# Mutating an antibody Fv against an actinomycete helix-turn-helix protein

The surface covered by the binder joined two parts of the target, a helix-turn-helix domain-containing protein from Actinomycetes. One was a leucine-rich helix with the loop after it, and the other was the last helix with its acidic tail. Structures and binding effects here were model predictions, so experiments might show something different.

Target sequence: MADSRAVYSVREVARLLSLSLGSTYALVREGEIPARKLGGRWVIPKKRFHAWLDECTEQPTDEPEGWA

Starting Fv: VH: QVQLVQSGGEVKKPGASVKVSCKASGYTFTKSFMSWVRQAPGQGLEWMGWIFIKLGSTNYEQKFQGRVTMTTDTSTGTAYMELRSLTSDDTAVYYCARGQLHRSEDALHLTPDVWGQGTTVTVSS VL: DIQLTQSPDSLAVSLGERATINCKSSQSLEKLDIFHSYMAWYQQKPGQPPKLLIYWNSTRASGVPDRFSGSGSGTDFTLTISSLQAEDVAVYYCQQVSMVFSTFGGGTKVDIK

Here is the predicted structure of the unmutated complex.
């Protein structure tokens, strides 16, 4: 919680997801993207963001096509 | 089991547009990214961009900005890539590929892991 | 912008011998802020889509034979086929991969000598 290097900024998340800054703030305020308000600004804990992405994407059970 | 089936080949005139479809099956379509890659005859692979299907956000390679639109129809599990203002330089096989998200302690990256069969687009006068 | 240069453009290798393919990046892939880039490698046979061999610089995709290995860091990356088999005749591509941008190398054709 105290280590700012353990978080993404909203701007960084916007770049990762290819969203506008405004759209990213909206998703944060709606609770879609896990975030915390710290000292009057939003931050996105990296571990929670990665877990959220994992929930938003299906990990392949296994093999990419291609090896017969 | 995971399969991407693309629409058939097309012949276009310069200045026209083409819209290629990519029907996904065998996985949860909305829990994925879709990448698009093309390959001109006798040439290498060229990344065009991706769409994050859950959010509808798109990331296009700079040379295609303004000419490409990537969309989806989640009710049919189909991704689309439309390329406008075609020239003979756009003659290529166009591939859709599921983007697999890989993450580590300090990084994320998106790798095309399952590919469609390709759609040949020929642009000739 | 990152550019990838593959070398050689083509090579011929005897069955059972080692094939070595190089991919050089115009910029280091390490420590590019939060958007680290990694190398992936693909095999493509005529009339087929590419198939993923290696991701994350050196991780073999599931089902890929042990004879394929990826190595390297920074700007210099290598795909090695330790004992070339007849079914390995193909074109091989490197790909710089991140969330925000991607590019492919020009390809290396591998044939049997």
């Amino acid at each position: 919680m105290a280590d700012s290097r353990a978080v993404y900024s909203v701007r960084e998340v916007a770049r990762l997801l290819s969203l506008s800054l405004g759209s990213t703030y909206a998703l944060v305020r709606e609770g879609e993207i896990p975030a915390r308000k710290l000292g009057g600004r939003w931050v996105i804990p990296k571990k929670r963001f990665h877990a959220w992405l994992d929930e938003c994407t299906e990990q392949p059970t296994d093999e990419p096509e291609g090896w017969a | 089991q995971v399969q991407l089936v693309q629409s058939g080949g097309e012949v276009k005139k310069p200045g026209a547009s083409v819209k290629v479809s990519c029907k996904a099956s065998g996985y949860t379509f909305t829990k994925s990214f879709m990448s698009w890659v093309r390959q001109a005859p006798g040439q290498g692979l060229e990344w065009m961009g991706w769409i994050f299907i859950k959010l509808g956000s798109t990331n296009y390679e700079q040379k295609f900005q303004g000419r490409v639109t990537m969309t989806t129809d989640t009710s049919t599990g189909t991704a689309y890539m439309e390329l406008r203002s075609l020239t003979s330089d756009d003659t290529a096989v166009y591939y859709c590929a599921r983007g697999q998200l890989h993450r580590s302690e300090d990084a994320l990256h998106l790798t095309p892991d399952v590919w469609g069969q390709g759609t040949t687009v020929t642009v000739s006068s | 912008d990152i550019q990838l240069t593959q070398s050689p453009d083509s090579l011929a290798v005897s069955l059972g011998e080692r094939a070595t393919i190089n991919c050089k990046s115009s910029q280091s892939l390490e420590k590019l802020d939060i958007f680290h880039s990694y190398m992936a490698w693909y095999q493509q046979k005529p009339g087929q889509p590419p198939k993923l061999l290696i991701y994350w610089n050196s991780t073999r995709a599931s089902g890929v034979p042990d004879r394929f290995s990826g190595s390297g860091s920074g700007t210099d990356f290598t795909l090695t086929i330790s004992s070339l088999q007849a079914e390995d005749v193909a074109v091989y591509y490197c790909q710089q991969v991140s969330m925000v941008f991607s590019t492919f190398g020009g390809g290396t054709k591998v044939d049997i000598k």

H: and L: mark the binder's heavy and light chains, each numbered sequentially, and unprefixed residues belong to the target. Each trial was compared with the reference, meaning the best design so far, initially the starting Fv.

## Trial 1: glycine in place of H:Arg103, tyrosine in place of L:Phe35, lysine in place of L:Met99

H:Arg103 in CDR-H3 lay against His50 and formed a salt bridge with Asp54. L:Phe35 in CDR-L1 touched Arg15 and Leu16, and L:Met99 in CDR-L3 also met Leu16.

The combination was predicted to impair binding severely, and no reliable pose emerged. Losing the salt bridge or placing a charge against Leu16 could each have been costly.

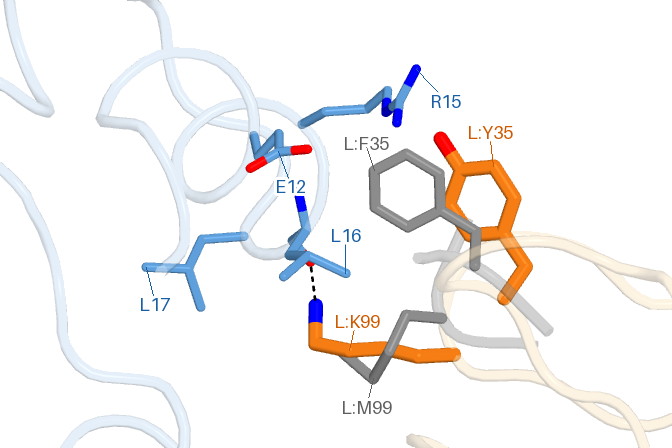
Tyrosine in place of L:Phe35 and lysine in place of L:Met99 near Glu12, Arg15, Leu16 and Leu17, with old side chains gray, new ones orange and target residues blue. The close-ups each come from a single predicted structure, whose polar contacts are dashed; the text follows the consensus of the predictions, so the two can differ.

## Trial 2: phenylalanine in place of H:Tyr27, proline in place of H:Leu55, isoleucine in place of L:Val100

H:Tyr27 in CDR-H1 grazed Glu58, H:Leu55 in CDR-H2 rested on Leu27, and L:Val100 in CDR-L3 brushed Arg15.

Predicted binding was greatly impaired, with the binder's placement uncertain. Proline, which restricts the backbone, may have distorted CDR-H2, although it was not tested alone.

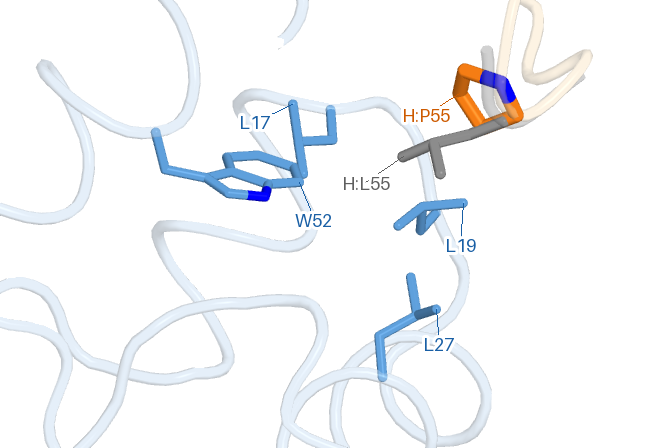
Proline in place of H:Leu55, overlaid on the reference pose, with Leu17, Leu19, Leu27 and Trp52.

## Trial 3: asparagine in place of H:His102

This CDR-H3 histidine had no lasting contact with the target.

The mutation was predicted to leave binding about the same and was not kept. Asparagine made no steady contact either, which probably explained the tolerance. Elsewhere, L:Ser62 gained a hydrogen bond to the Glu63 backbone and L:Phe35 left Leu16.

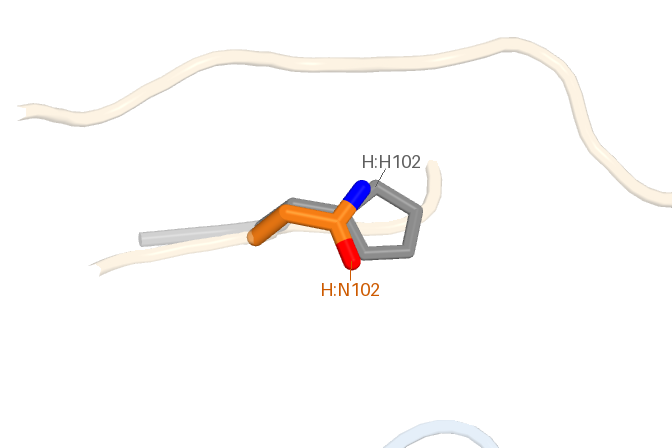
Asparagine in place of H:His102, with no target residue close enough to draw.

## Trial 4: leucine in place of H:Thr30, H:Phe33 and H:Thr58

In CDR-H1, H:Thr30 skimmed Cys56 and H:Phe33 leaned on Thr57. The backbone of H:Thr58 in CDR-H2 hydrogen-bonded to Ser18.

Together the leucines were predicted to impair binding sharply, leaving no dependable pose. Replacing a flat ring and two small polar side chains may have reshaped both loops.

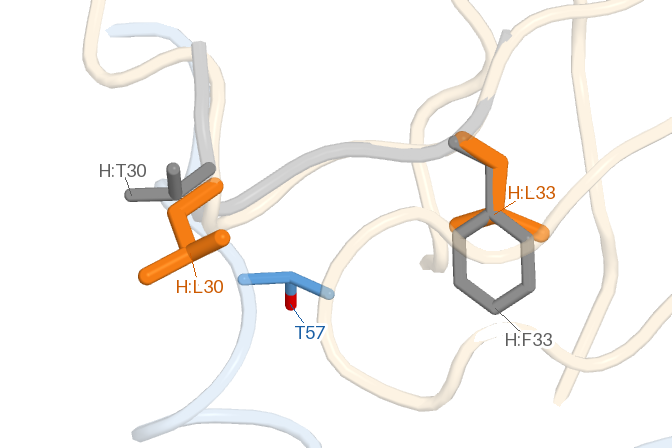
Leucine in place of H:Phe33 and H:Thr30, overlaid on the reference pose, with Thr57.

## Trial 5: phenylalanine in place of H:Lys31

This CDR-H1 lysine lay along Cys56, Thr57 and Glu58. It hydrogen-bonded to the Glu55 backbone, and its own backbone paired with that of Glu58.

This mutation alone was predicted to impair binding heavily, and the complex could not be modelled with confidence. A flexible, positive side chain probably suited the acidic end of the helix better than a rigid ring with no hydrogen-bond donor.

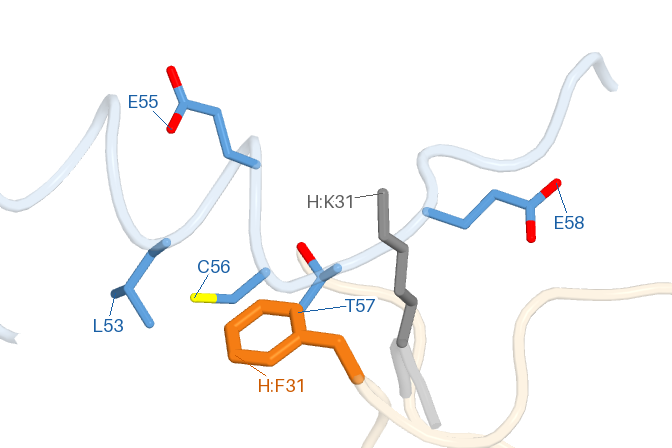
Phenylalanine in place of H:Lys31, overlaid on the reference pose, with Leu53 and Glu55 through Glu58.

## Trial 6: asparagine in place of H:Lys31, lysine in place of H:Arg103, valine in place of L:Ser62

H:Lys31 held the stretch from Glu55 to Glu58, H:Arg103 paired with Asp54, and L:Ser62 in CDR-L2 lightly touched Glu63 and Pro64.

The set was predicted to impair binding, and its pose was uncertain. Asparagine lacked the reach and charge of H:Lys31, a plausible cause, but the other mutations may have contributed.

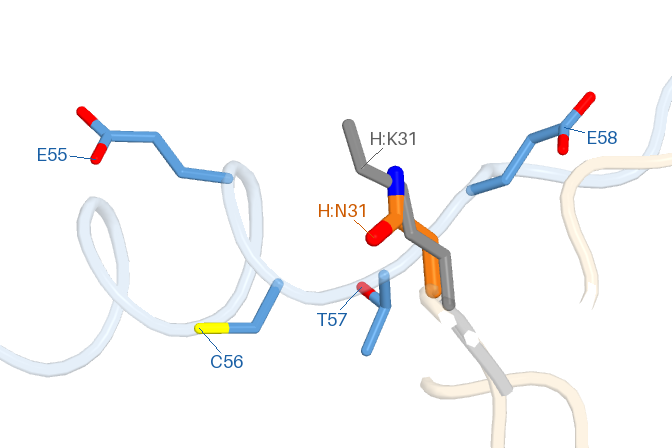
Asparagine in place of H:Lys31, with Glu55, Cys56, Thr57 and Glu58.

## Trial 7: valine in place of H:Leu108

This CDR-H3 leucine sat among Leu16, His50 and Leu53, spanning both helices.

Valine was predicted to improve binding, and the variant became the reference. The shorter side chain kept His50 and Leu53 but no longer reached Leu16. Losing a contact did not explain the gain, though a branched, compact residue may have suited this loop's shape.

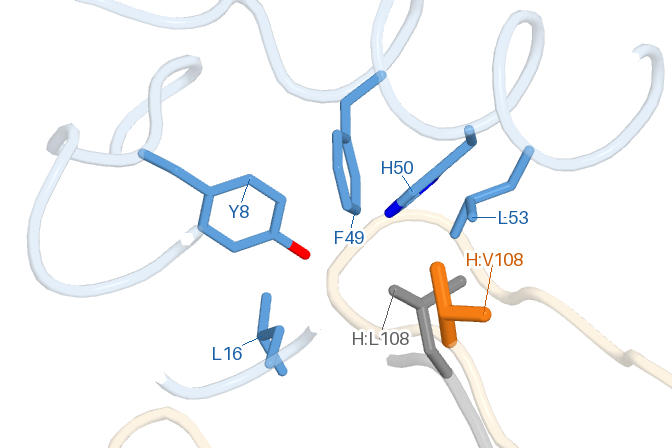
Valine in place of H:Leu108, with Tyr8, Leu16, Phe49, His50 and Leu53.

## Trial 8: methionine in place of H:Gln100

In the reference, this CDR-H3 glutamine only grazed Pro60 in the tail.

A large impairment of binding was predicted, with no trustworthy pose. So light a contact did not account for it. The polar amide may have supported the loop or suited the acidic tail better than a hydrophobic side chain.

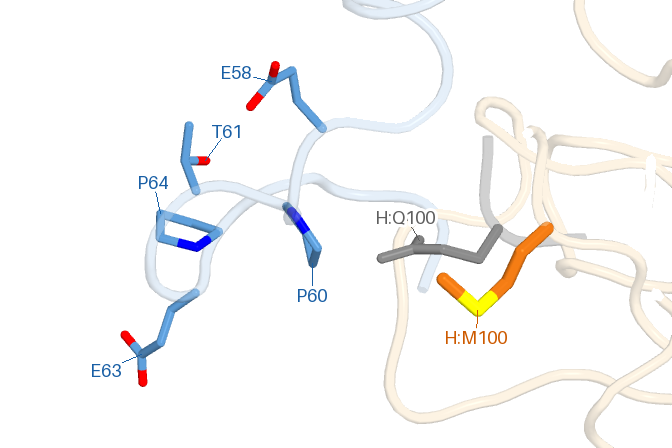
Methionine in place of H:Gln100, with Glu58, Pro60, Thr61, Glu63 and Pro64.

## Trial 9: isoleucine in place of H:Thr28, leucine in place of H:Gln100, arginine in place of L:Tyr55

H:Thr28 in CDR-H1 hydrogen-bonded to Glu58 through both backbone and side chain. H:Gln100 brushed Pro60, and the framework residue L:Tyr55 skimmed Asp62.

These mutations were predicted to impair binding greatly, and the binder's position was unresolved. Isoleucine removed the hydroxyl that had met Glu58, and leucine again made H:100 hydrophobic. Either might have been responsible.

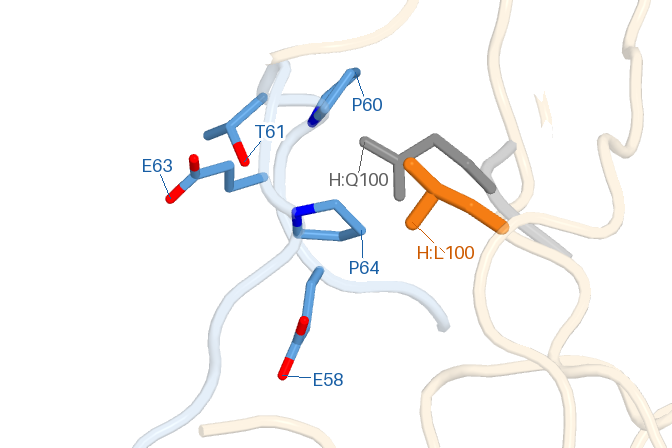
Leucine in place of H:Gln100, with Glu58, Pro60, Thr61, Glu63 and Pro64.

## Trial 10: proline in place of H:Trp50, arginine in place of H:Leu55, serine in place of H:Arg103

H:Trp50 in CDR-H2 covered Leu17 and Ser18, while H:Leu55 lightly met Leu17, Leu19, Leu27 and Trp52. H:Arg103 still engaged His50 and Asp54.

The prediction was for severely impaired binding, without a credible pose. The variant shed two large contacting side chains and brought a charge to a hydrophobic patch, all plausible costs.

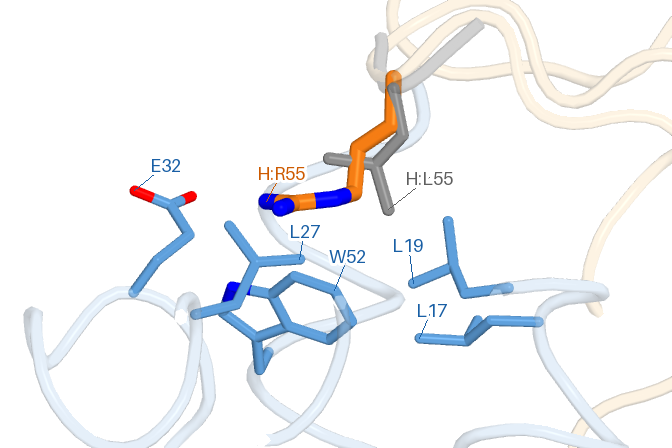
Arginine in place of H:Leu55, overlaid on the reference pose, with Leu17, Leu19, Leu27, Glu32 and Trp52.

## Trial 11: isoleucine in place of L:Val100

In this reference, the CDR-L3 valine rested against Leu16.

Predicted binding was essentially unchanged, so the reference stood. Isoleucine met Arg15 instead, L:Ile34 picked up Leu16, and H:Asn59 lost Ser18. The extra carbon apparently just redistributed contacts.

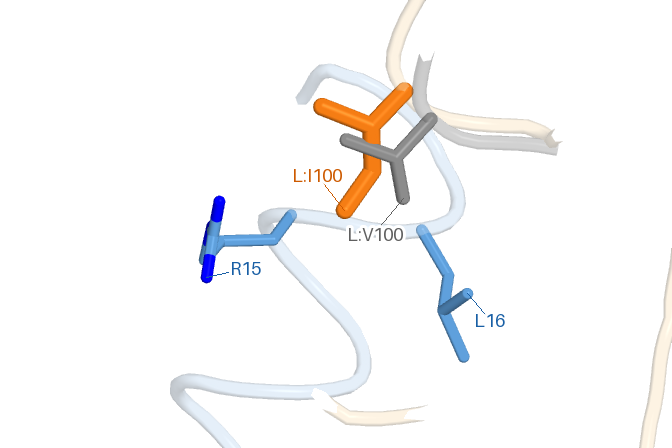
Isoleucine in place of L:Val100, with Arg15 and Leu16.

## Trial 12: tyrosine in place of H:Arg103

The arginine lay against His50 and Asp54, forming a salt bridge with the latter.

Tyrosine was predicted neither to improve nor to impair binding appreciably, and was not adopted here. Its ring settled on His50 and Leu53. That packing probably offset the lost salt bridge, suggesting that positive charge was dispensable at this position.

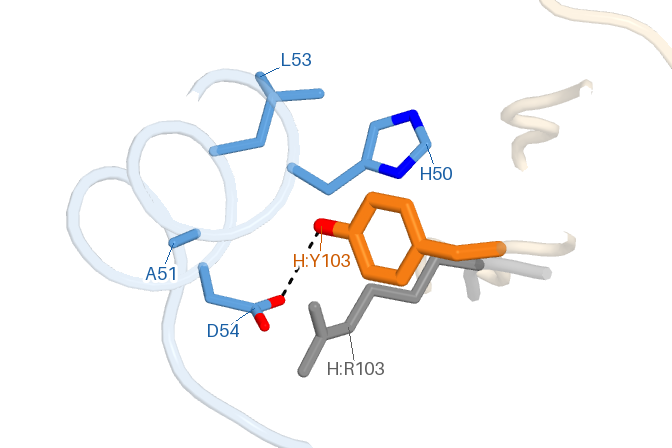
Tyrosine in place of H:Arg103, with His50, Ala51, Leu53 and Asp54.

## Trial 13: histidine in place of H:Tyr27, aspartate in place of H:Ser57, tryptophan in place of L:Tyr55

H:Ser57 in CDR-H2 hydrogen-bonded to the Leu17 backbone and touched Leu19. H:Tyr27 and L:Tyr55 grazed Glu58 and Asp62, respectively.

The trio was predicted to impair binding. Neither new ring made steady contact, while the aspartate kept Leu19 and traded the Leu17 bond for bonds to Ser20 and Ser23. The pose shifted, bringing H:Phe33 and H:Phe52 onto Leu19 but separating H:Thr28 from Glu58 and H:Lys31 from Thr57. The loosened hold on the tail may have outweighed the gains.

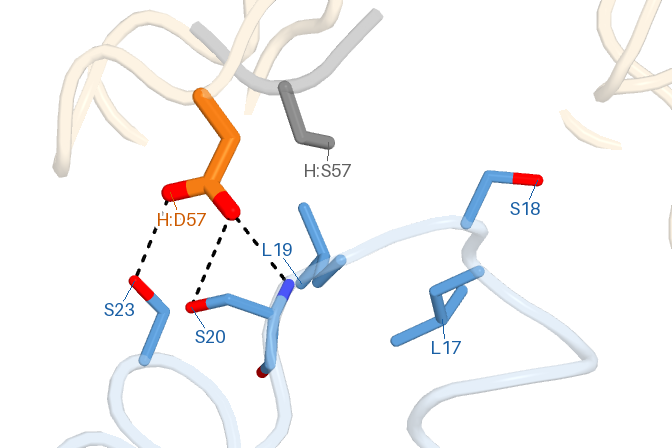
Aspartate in place of H:Ser57, with Leu17, Ser18, Leu19, Ser20 and Ser23.

## Trial 14: tyrosine in place of H:Arg103, serine in place of H:Ala107, leucine in place of H:Val108

All three sat in CDR-H3. H:Arg103 engaged His50 and Asp54, H:Ala107 brushed Tyr8 and His50, and H:Val108 touched His50 and Leu53.

This combination was predicted to improve binding substantially and became the reference. Tyrosine lay against His50 and hydrogen-bonded to Asp54, serine skimmed His50, and the restored leucine regained Leu16. The H:Ser104 backbone now bonded to His50 and H:Glu105 formed a salt bridge with Lys47, although H:Asn59 lost Ser18 and H:Leu101 lost Thr57.

The loop seemed to fit the last helix better as a whole. Tyrosine alone had been neutral, leucine had earlier trailed valine, and serine was never isolated, so no single mutation could be credited.

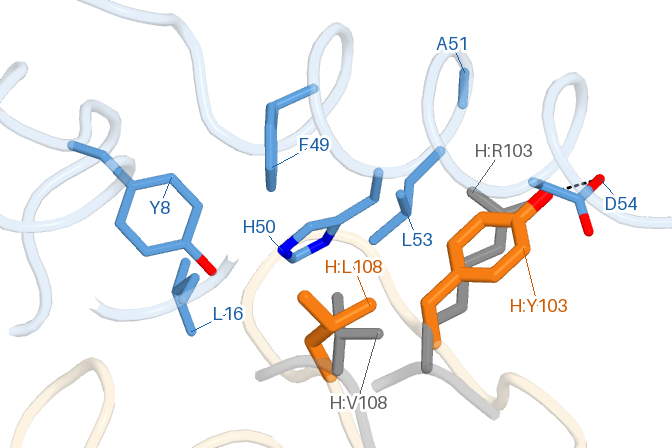
Leucine in place of H:Val108 and tyrosine in place of H:Arg103, with Tyr8, Leu16, Phe49, His50, Ala51, Leu53 and Asp54.

## Trial 15: tryptophan in place of H:Tyr27, isoleucine in place of H:Asn59, valine in place of H:Leu101

H:Tyr27 lightly touched Glu58, H:Asn59 in CDR-H2 grazed Ser18, and H:Leu101 in CDR-H3 pressed on Leu53.

Binding was predicted to be strongly impaired. Tryptophan leaned on Glu58, isoleucine still only grazed Ser18, and valine met Thr57 instead of Leu53. Despite some new contacts elsewhere, H:Thr28 lost its side-chain bond to Glu58, H:Lys31 its packing there, and H:Trp50 its contact with Ser18. Tryptophan may have crowded its neighbors, or valine been too short for Leu53.

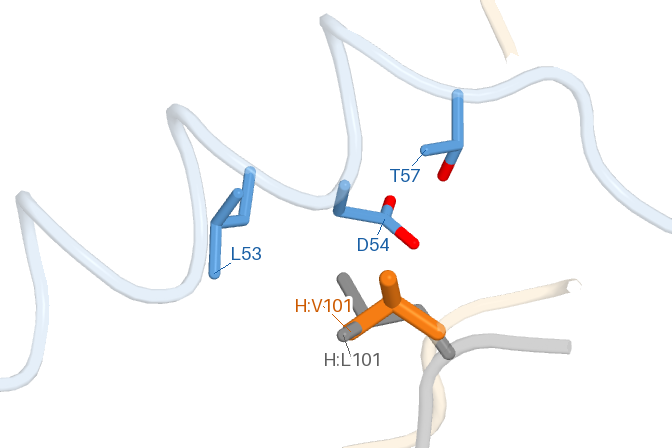
Valine in place of H:Leu101, with Leu53, Asp54 and Thr57.

## Trial 16: aspartate in place of H:Ser104

This CDR-H3 serine hydrogen-bonded to His50 through its backbone.

The mutation was predicted to impair binding. The backbone bond survived, but neighboring H:Glu105 lost its salt bridge with Lys47. An adjacent negative charge may have pushed the glutamate out of position.

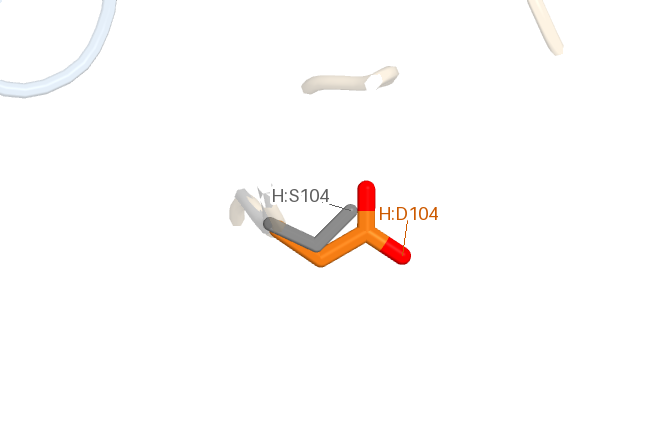
Aspartate in place of H:Ser104, with no target residue close enough to draw.

## Trial 17: aspartate in place of H:Glu105, glycine in place of L:Phe35, isoleucine in place of L:Val100

H:Glu105 paired with Lys47 and bonded to His50 through its backbone. L:Phe35 by now had no steady target contact, and L:Val100 touched Arg15.

Together these were predicted to impair binding greatly. Aspartate, probably too short for Lys47, merely brushed Lys46 and His50. Glycine made no lasting contact, while isoleucine reached Arg15 and Leu16. In CDR-L1, L:Asp33 lost a salt bridge with Lys46 and L:Ile34 left Tyr8, so either loop might have carried the cost.

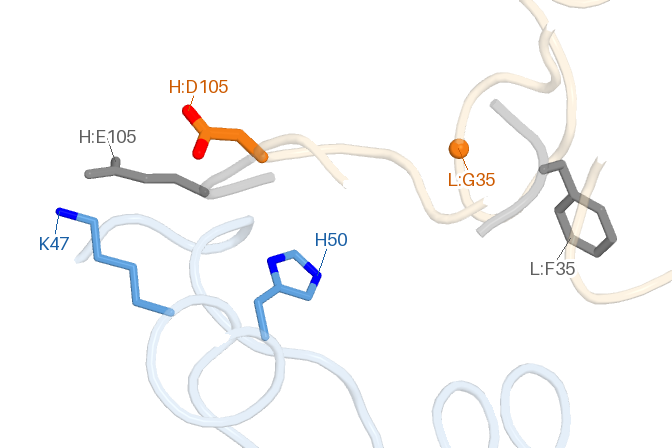
Aspartate in place of H:Glu105 and glycine in place of L:Phe35, with Lys47 and His50.

## Trial 18: glycine in place of L:Phe35

The phenylalanine made no lasting target contact in the reference, though its neighbors L:Asp33 and L:Ile34 did.

Glycine alone was predicted to impair binding severely. It grazed Leu16, and L:Ile34 again left Tyr8. L:Asp33 exchanged Lys46 for Arg15 and moved away from the like-charged Glu12. The ring had probably braced CDR-L1, a role flexible glycine could not fill. This mutation might also have explained much of the preceding trial's loss.

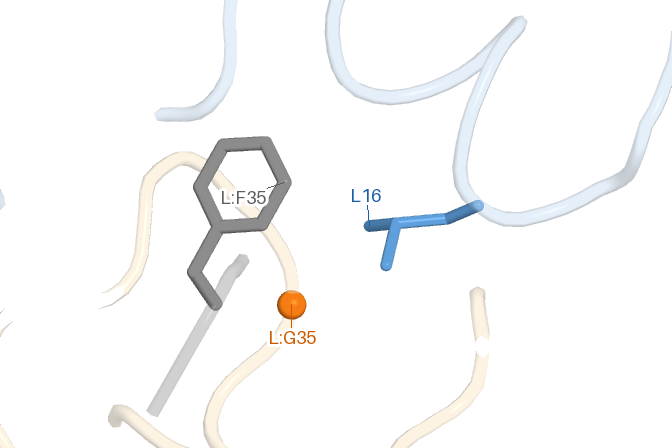
Glycine in place of L:Phe35, with Leu16.

## The final design

The best design came from trial 14. It was predicted to bind far better than the starting Fv, with moderate confidence in its interface. Since H:Leu108 had been restored, its only net mutations were tyrosine in place of H:Arg103 and serine in place of H:Ala107.

Final Fv: VH: QVQLVQSGGEVKKPGASVKVSCKASGYTFTKSFMSWVRQAPGQGLEWMGWIFIKLGSTNYEQKFQGRVTMTTDTSTGTAYMELRSLTSDDTAVYYCARGQLHYSEDSLHLTPDVWGQGTTVTVSS VL: DIQLTQSPDSLAVSLGERATINCKSSQSLEKLDIFHSYMAWYQQKPGQPPKLLIYWNSTRASGVPDRFSGSGSGTDFTLTISSLQAEDVAVYYCQQVSMVFSTFGGGTKVDIK

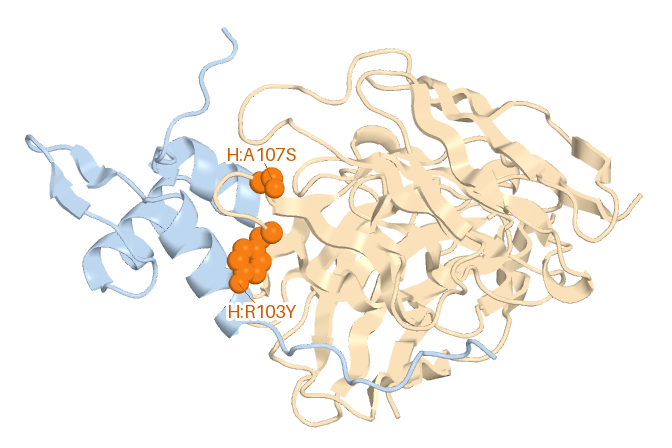
The final complex, with the target pale blue, the binder pale orange and side chains that differ from the start as orange spheres.

## What this target wants from a binder

The predictions favored hydrophobic cover for Leu16, Leu17 and Leu53, supplied by aromatic H:Phe33, H:Trp50 and H:Phe52 and aliphatic H:Leu101, H:Leu108, L:Ile34 and L:Met99. Along the last helix, they favored tyrosine at H:103 against His50 and Asp54, in combination with H:Ser107 and H:Leu108. Uncharged H:Ser104 and a glutamate at H:105, long enough to reach Lys47, completed that arrangement.

Polar partners lined the edges: H:Thr28 and H:Lys31 at Glu58, H:Gln100 near Pro60, H:Lys54 at Glu32, and H:Ser57 and H:Thr58 at Leu17 and Ser18. The light-chain framework cradled Trp67. Many of these positions were changed only in groups or not at all, so their roles were inferred from the modelled contacts.

The clearest things to avoid, each predicted to impair binding on its own, were phenylalanine at H:31, methionine at H:100, aspartate at H:104 and glycine at L:35. The predictions also favored preserving residues that may shape a loop, even where they hardly touch the target.